The starting design is a 67-residue minibinder that rests its first two helices against a mostly helical face of its target, a response regulatory domain-containing protein from Winkia. Because the structures and binding effects here are model predictions, experiments might show something different.

Target sequence: MASEQNPVELLVYSDDKETRETIITAVGHRPGKGLPPVRWHEVATPVAALEAVEEKVFPVAVLDGETAKTSGLVLAKTIADTIDEDHIPAFIFTIARPQDQWLANFSKAAACVPLPIDPKQMQEAVAEVLRQKQ

Starting binder: SMVEIMRQLVEVFKKMSLDEQREFYEQFRQYLRMLEREGWIDEEEKEELEELLEEVKEFLEKREANN

The predicted pose of the binder on its target:
Amino acid sequence: MASEQNPVELLVYSDDKETRETIITAVGHRPGKGLPPVRWHEVATPVAALEAVEEKVFPVAVLDGETAKTSGLVLAKTIADTIDEDHIPAFIFTIARPQDQWLANFSKAAACVPLPIDPKQMQEAVAEVLRQKQ
Amino acid sequence: SMVEIMRQLVEVFKKMSLDEQREFYEQFRQYLRMLEREGWIDEEEKEELEELLEEVKEFLEKREANN
């Protein structure tokens, strides 16, 4: 039965609006059985992402590895090194190439979703990470 | 590109603690050997990554000499 709790807020980072919308749509309002509904905080720049994680606790952040300037992989490492441990989200990355997996692991990835985004895979990745935090 | 992502990570490395910098250097060395072994990089990418690895090594040596 779906949770009656308040929505959990998740972070999504990409400089491309269509990519953010794809991630949000893929995960859906309720990512899995027994999980709360989700609400998204969207950020398009590293500065906005850093400000968001300082102000709020996001259990999960989905970071685009293929942004035009600062890759989500680099942003995650910056967050992990500079933000209070209690505020560091679990990171899910989109990745384009097999060799990017090591970089994601170095940046403490909880999961990776290869591009192009398979909606079921993205939803399952988010749901799995949220279950681990219960 | 993977080389460009690594270049950006080297800039983050410069702000890490000394222990994390040592770990970064060792992991980067191992990663480069794995990329070569698996055939995931060409010669140009290898040369660029080797240059970045040397930059990391030199930075770490200077930091250890000063502290």
């Amino acid at each position: 039965m779906a949770s009656e709790q308040n929505p959990v807020e998740l972070l999504v980072y990409s400089d491309d609006k269509e990519t953010r919308e794809t991630i949000i749509t893929a995960v859906g309002h309720r990512p899995g059985k027994g999980l709360p509904p989700v609400r998204w905080h969207e950020v398009a720049t590293p500065v906005a992402a850093l400000e968001a994680v300082e102000e709020k606790v996001f259990p999960v952040a989905v970071l685009d590895g293929e942004t035009a300037k600062t890759s989500g992989l680099v942003l995650a490492k910056t967050i992990a090194d500079t933000i209070d441990e209690d505020h560091i989200p679990a990171f899910i990355f989109t990745i384009a190439r097999p060799q990017d997996q090591w970089l994601a692991n170095f940046s403490k990835a909880a999961a990776c979703v290869p591009l192009p985004i398979d909606p079921k895979q993205m939803q399952e990745a988010v749901a799995e990470v949220l279950r681990q935090k219960q | 590109s993977m080389v460009e992502i690594m270049r950006q990570l080297v800039e983050v490395f410069k702000k890490m603690s000394l222990d994390e910098q040592r770990e970064f250097y060792e992991q980067f060395r191992q990663y480069l050997r794995m990329l070569e072994r698996e055939g995931w990089i060409d010669e140009e990418e290898k040369e660029e990554l080797e240059e970045l690895l040397e930059e990391v090594k030199e930075f770490l040596e200077k930091r250890e000499a000063n502290n």

From the binder's first helix, I5, Q8, L9 and V12 meet a target patch that includes K69, S71, V74 and K77. From its second helix, F24, Q27, Y31 and L35 cover the target's Q99, W102, L103 and F106. Each step makes one swap in the binder and is compared with the reference, the best design so far.

Step 1. The binder's loop residue M16 lies against the target's K77. What does M16→F do?

Result: Computed binding is about the same, and M16 stays. The ring touches both K77 and F106, and the binder's E20 gains a salt bridge to K77, but its L9 loses contact with that lysine. The gains and the loss may cancel.

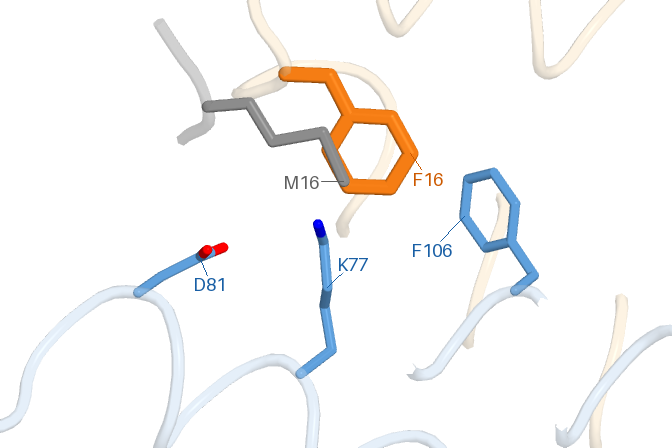
M16→F beside the target's K77, D81 and F106, with the old side chain gray, the new one orange and target residues blue. Each close-up shows one of several predicted models, with close polar atoms joined by dashes; the text counts only contacts that most of the models share.

Step 2. E20, in the binder's second helix, sits near another negative charge, the target's D81. How does E20→L fare?

Result: The swap is predicted to be harmless, with no gain, so it is not kept. The leucine cannot be placed reliably, and any repulsion it removes appears to matter little.

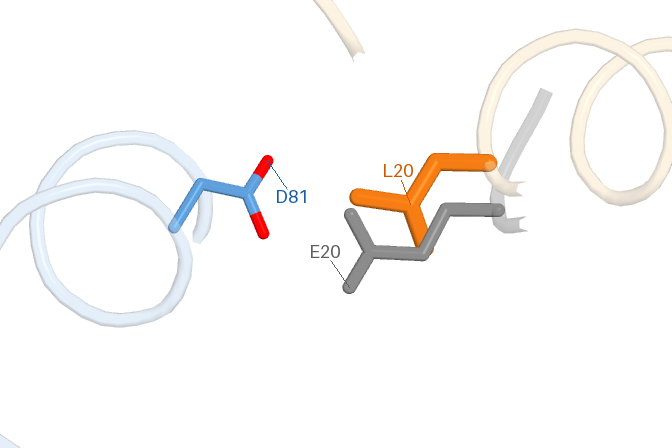
E20→L with the target's D81.

Step 3. Q27, also in the second helix, touches the target's W102 and F106. What happens with Q27→E?

Result: The modelled interaction hardly changes, and the reference stands. Glutamate keeps the F106 contact but loses W102, which suggests that glutamine contributes little against these rings.

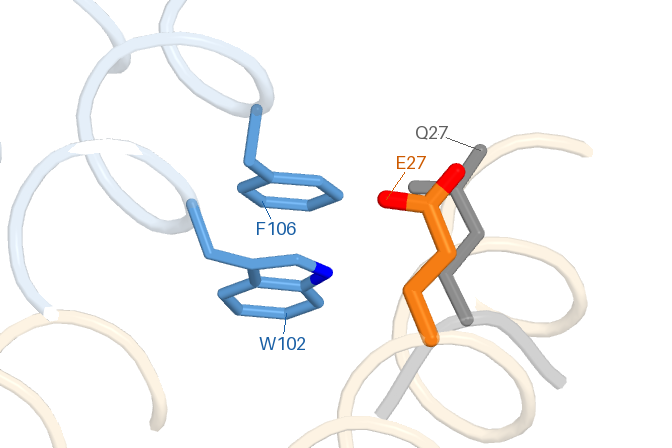
Q27→E with the target's W102 and F106.

Step 4. K62, in the binder's third helix, has no lasting contact with the target. Does K62→A matter?

Result: Predicted binding holds level, and K62 remains. Alanine makes no steady contact either, as expected away from the interface.

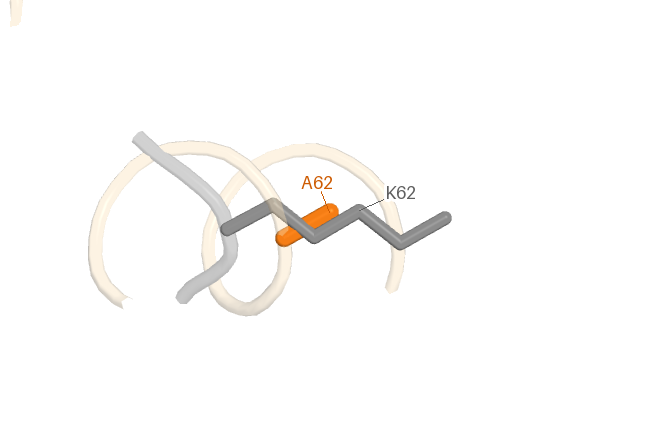
K62→A, with no target residue near enough to be drawn.

Step 5. The binder's Q27 still faces the target's W102 and F106. What about Q27→F?

Result: Computed binding goes up sharply, and this design becomes the reference. F27 touches both aromatic residues and also reaches L103, while the binder's M6 gains contact with L103 and its Y31 with Q99. A flat, nonpolar ring probably fills this hydrophobic patch much better than a polar amide.

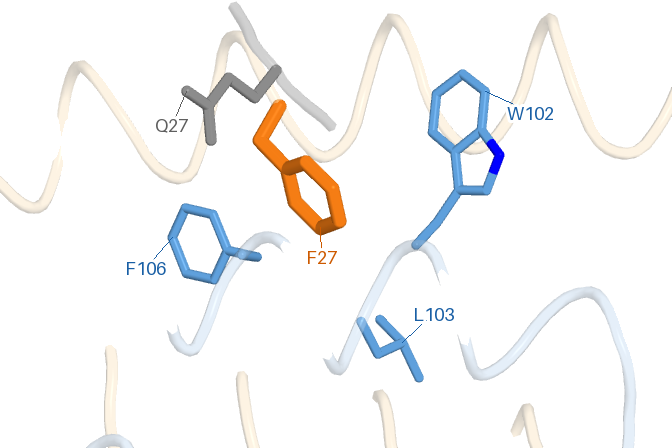
Q27→F with the target's W102, L103 and F106.

Step 6. L35, further along the second helix, leans on the target's Q99. What follows from L35→S?

Result: The swap is predicted to destabilize the complex, so L35 stays. Serine only grazes Q99, the binder's Y31 loses a hydrogen bond to the Q99 backbone, and its M6 loses L103. Leucine's bulk likely helps to seat this part of the interface.

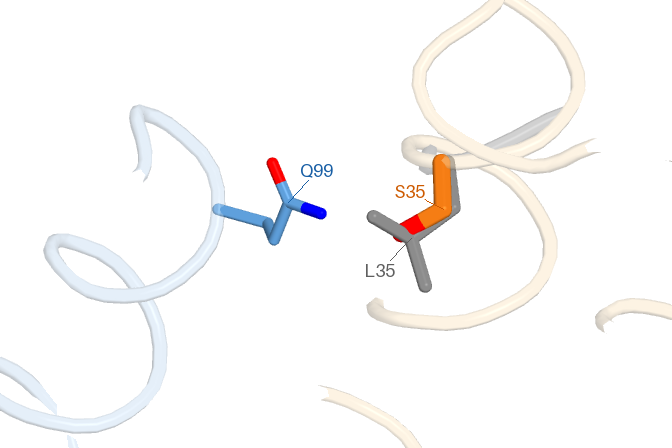
L35→S with the target's Q99.

Step 7. E4, in the binder's first helix, has no consistent partner on the target. How does E4→R compare?

Result: The modelled interaction gets stronger, and R4 joins F27 in the reference. Arginine donates hydrogen bonds to the backbone of the target's T67 and K69, although the binder's Y31 loses some contact with Q99. The likely advantage is a long side chain that can bond to backbone carbonyls, which glutamate cannot do.

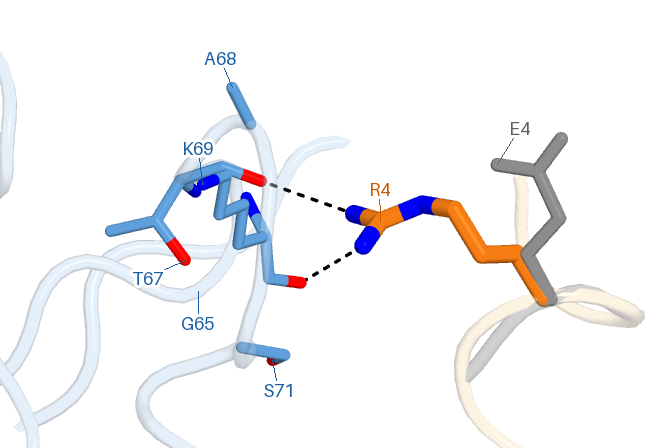
E4→R with the target's G65, T67, A68, K69 and S71.

Step 8. Q8, in the first helix, hydrogen-bonds to the backbone of the target's K69 and S71 and touches V74. What is the effect of Q8→Y?

Result: It is predicted to diminish binding severely and is dropped. The tyrosine's position is uncertain, so its contacts offer no explanation. A bulky ring may be unable to reproduce the amide's bonds to this loop.

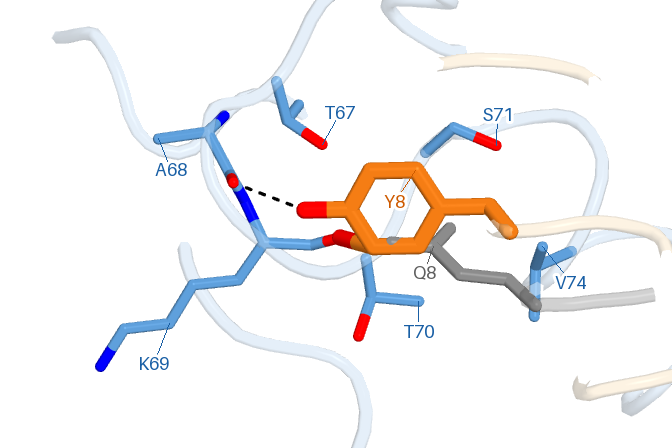
Q8→Y with the target's T67, A68, K69, T70, S71 and V74.

Step 9. The binder's F27 sits against the target's W102, L103 and F106. What does the added hydroxyl of F27→Y do?

Result: Computed binding goes down steeply, and F27 stays. Tyrosine still touches W102 and F106, and it even hydrogen-bonds to W102, including its backbone, but the L103 contact is gone. Accommodating the hydroxyl may pull the ring out of its nonpolar seat.

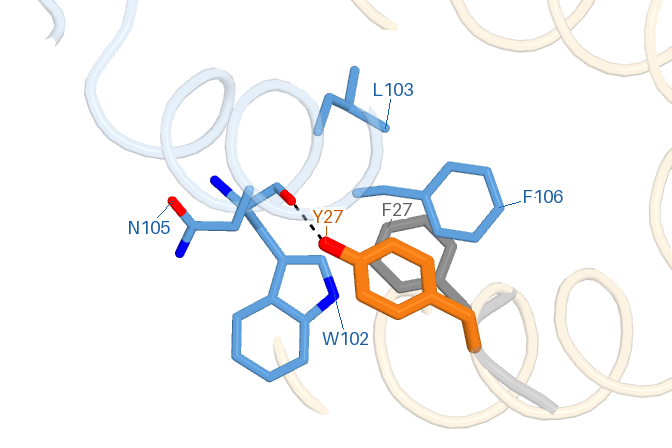
F27→Y with the target's W102, L103, N105 and F106.

Step 10. S1, at the binder's N-terminus, just brushes the target's R97. How does S1→W turn out?

Result: The swap is predicted to be harmful and is not kept. Tryptophan lies against R97, and the binder's Y31 and M34 gain contact with Q99. However, its R4 loses the bond to T67, and its I5 loses L73 and L103. The large ring may nudge the first helix out of place.

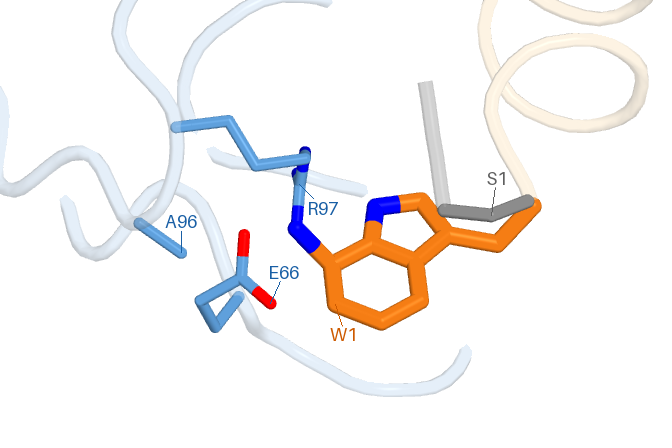
S1→W with the target's E66, A96 and R97.

Step 11. With the binder's F27 still touching the target's W102, L103 and F106, what comes of F27→M?

Result: The modelled interaction gets much weaker, so the reference is unchanged. Methionine keeps W102 and F106 but misses L103. The binder's I5 also loses L103, and its Y31 loses the bond to the Q99 backbone. Hydrophobicity alone seems insufficient, since phenylalanine is the only residue tried here that reaches L103.

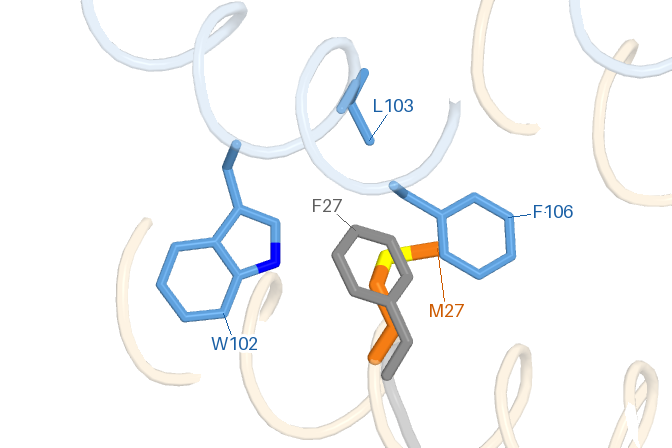
F27→M with the target's W102, L103 and F106.

Step 12. M2, at the start of the first helix, has only glancing contact with the target's R97, Q99, D100 and L103. What does M2→D change?

Result: It is predicted to boost binding, and D2 is carried forward with R4 and F27. Aspartate forms a salt bridge with R97 and a hydrogen bond to Q99. The binder's L9 gains contact with K77, and its Y31 and M34 with Q99, while its R4 loses T67 and its I5 loses S71 and L73. A short polar side chain probably suits this polar edge better than a loosely held methionine.

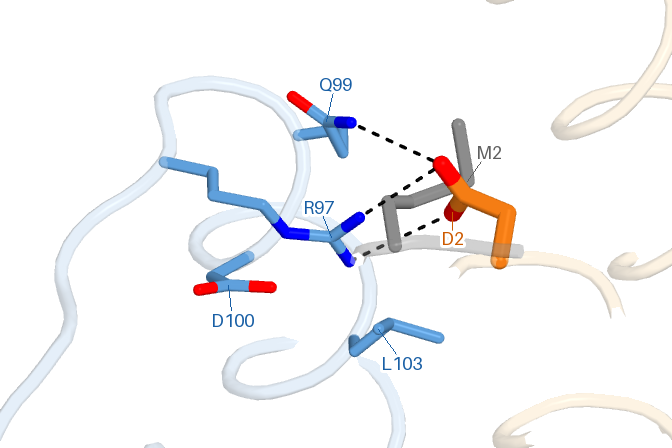
M2→D with the target's R97, Q99, D100 and L103.

Step 13. The binder's loop residue W40 covers the target's P98 and Q99. Does W40→Y make a difference?

Result: Computed binding barely moves, and W40 is retained. Tyrosine covers the same residues, so either ring seems adequate.

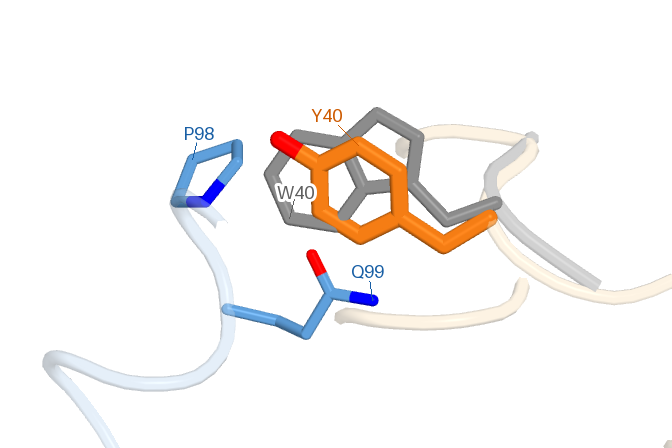
W40→Y with the target's P98 and Q99.

Step 14. I5, in the first helix, rests on the target's L103. What happens with I5→D?

Result: The swap is predicted to destabilize the complex, and I5 stays. Aspartate touches V74 and forms a salt bridge with R97, but it gives up L103 and lies near the negatively charged D100. Repulsion and the lost hydrophobic contact plausibly outweigh the new ion pair.

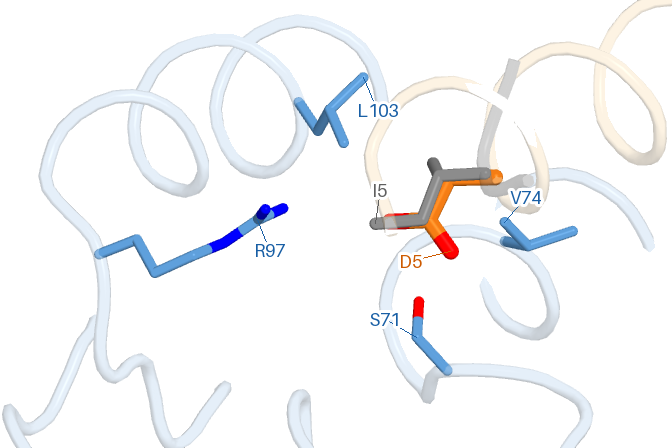
I5→D with the target's S71, V74, R97 and L103.

Step 15. The binder's D2 pairs with the target's R97 and hydrogen-bonds to Q99. How does the uncharged form, D2→N, compare?

Result: The change is predicted to be harmless but no improvement, so D2 remains. Asparagine hydrogen-bonds to both R97 and Q99, suggesting that polar bonding matters more here than the charge itself.

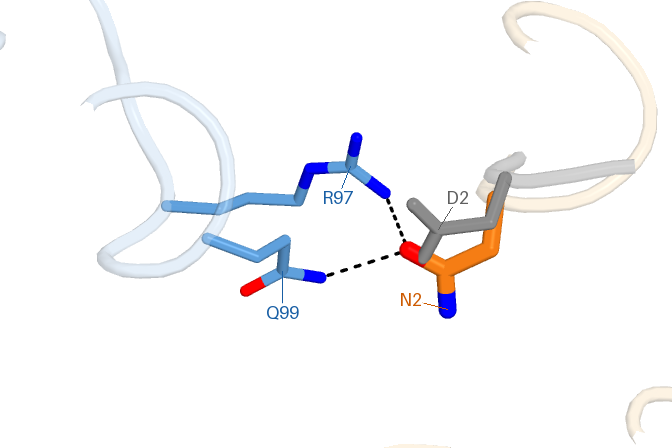
D2→N with the target's R97 and Q99.

Step 16. The binder's Q8 now bonds to the backbone of the target's K69 and touches V74. What about Q8→V?

Result: Computed binding goes down a long way, and Q8 is kept. Valine still touches V74 but has no side-chain group to bond to the loop, and the binder's L9 and V12 both lose K77. Together with the tyrosine result, this points to the glutamine amide as an anchor for the first helix.

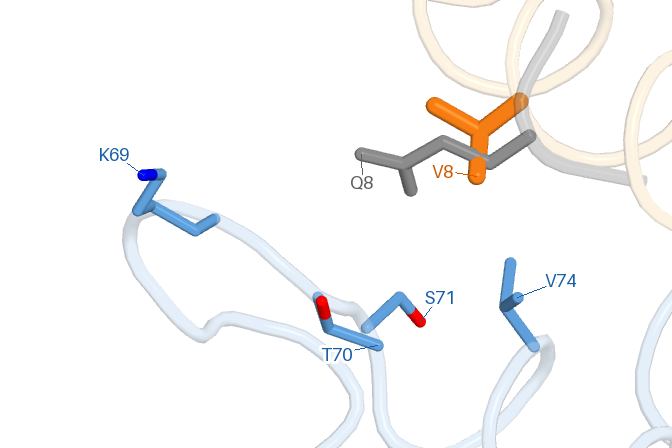
Q8→V with the target's K69, T70, S71 and V74.

The best design overall is the reference from step 12, carrying M2→D/E4→R/Q27→F. It is predicted to bind far better than the starting design, and its interface is modelled with confidence.

Final binder: SDVRIMRQLVEVFKKMSLDEQREFYEFFRQYLRMLEREGWIDEEEKEELEELLEEVKEFLEKREANN

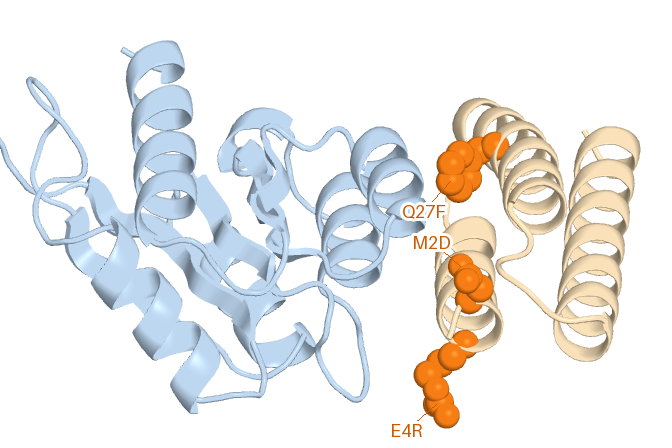
The final complex, with the target pale blue, the binder pale orange and the side chains that differ from the start as orange spheres.

For this target, the predictions favor phenylalanine at binder position 27, against the target's W102, L103 and F106, and glutamine at position 8, bonded to the backbone of the K69 loop. Around these they favor hydrophobic side chains at position 5, against L103, and position 35, against Q99, with tryptophan or tyrosine at 40 over P98. The binder's L9, V12, F24, Y31 and M34 complete the contact surface but were not varied.

At the edge, the predictions favor a short polar residue at position 2, aspartate or asparagine, facing the target's R97 and Q99. They also prefer arginine to glutamate at 4, although its backbone bonds are not a steady feature of the final model. They argue against tyrosine, methionine or a polar chain at 27, valine or tyrosine at 8, aspartate at 5, serine at 35 and tryptophan at 1. Several of these add a contact yet lower computed binding, so a new bond is best judged together with what it displaces.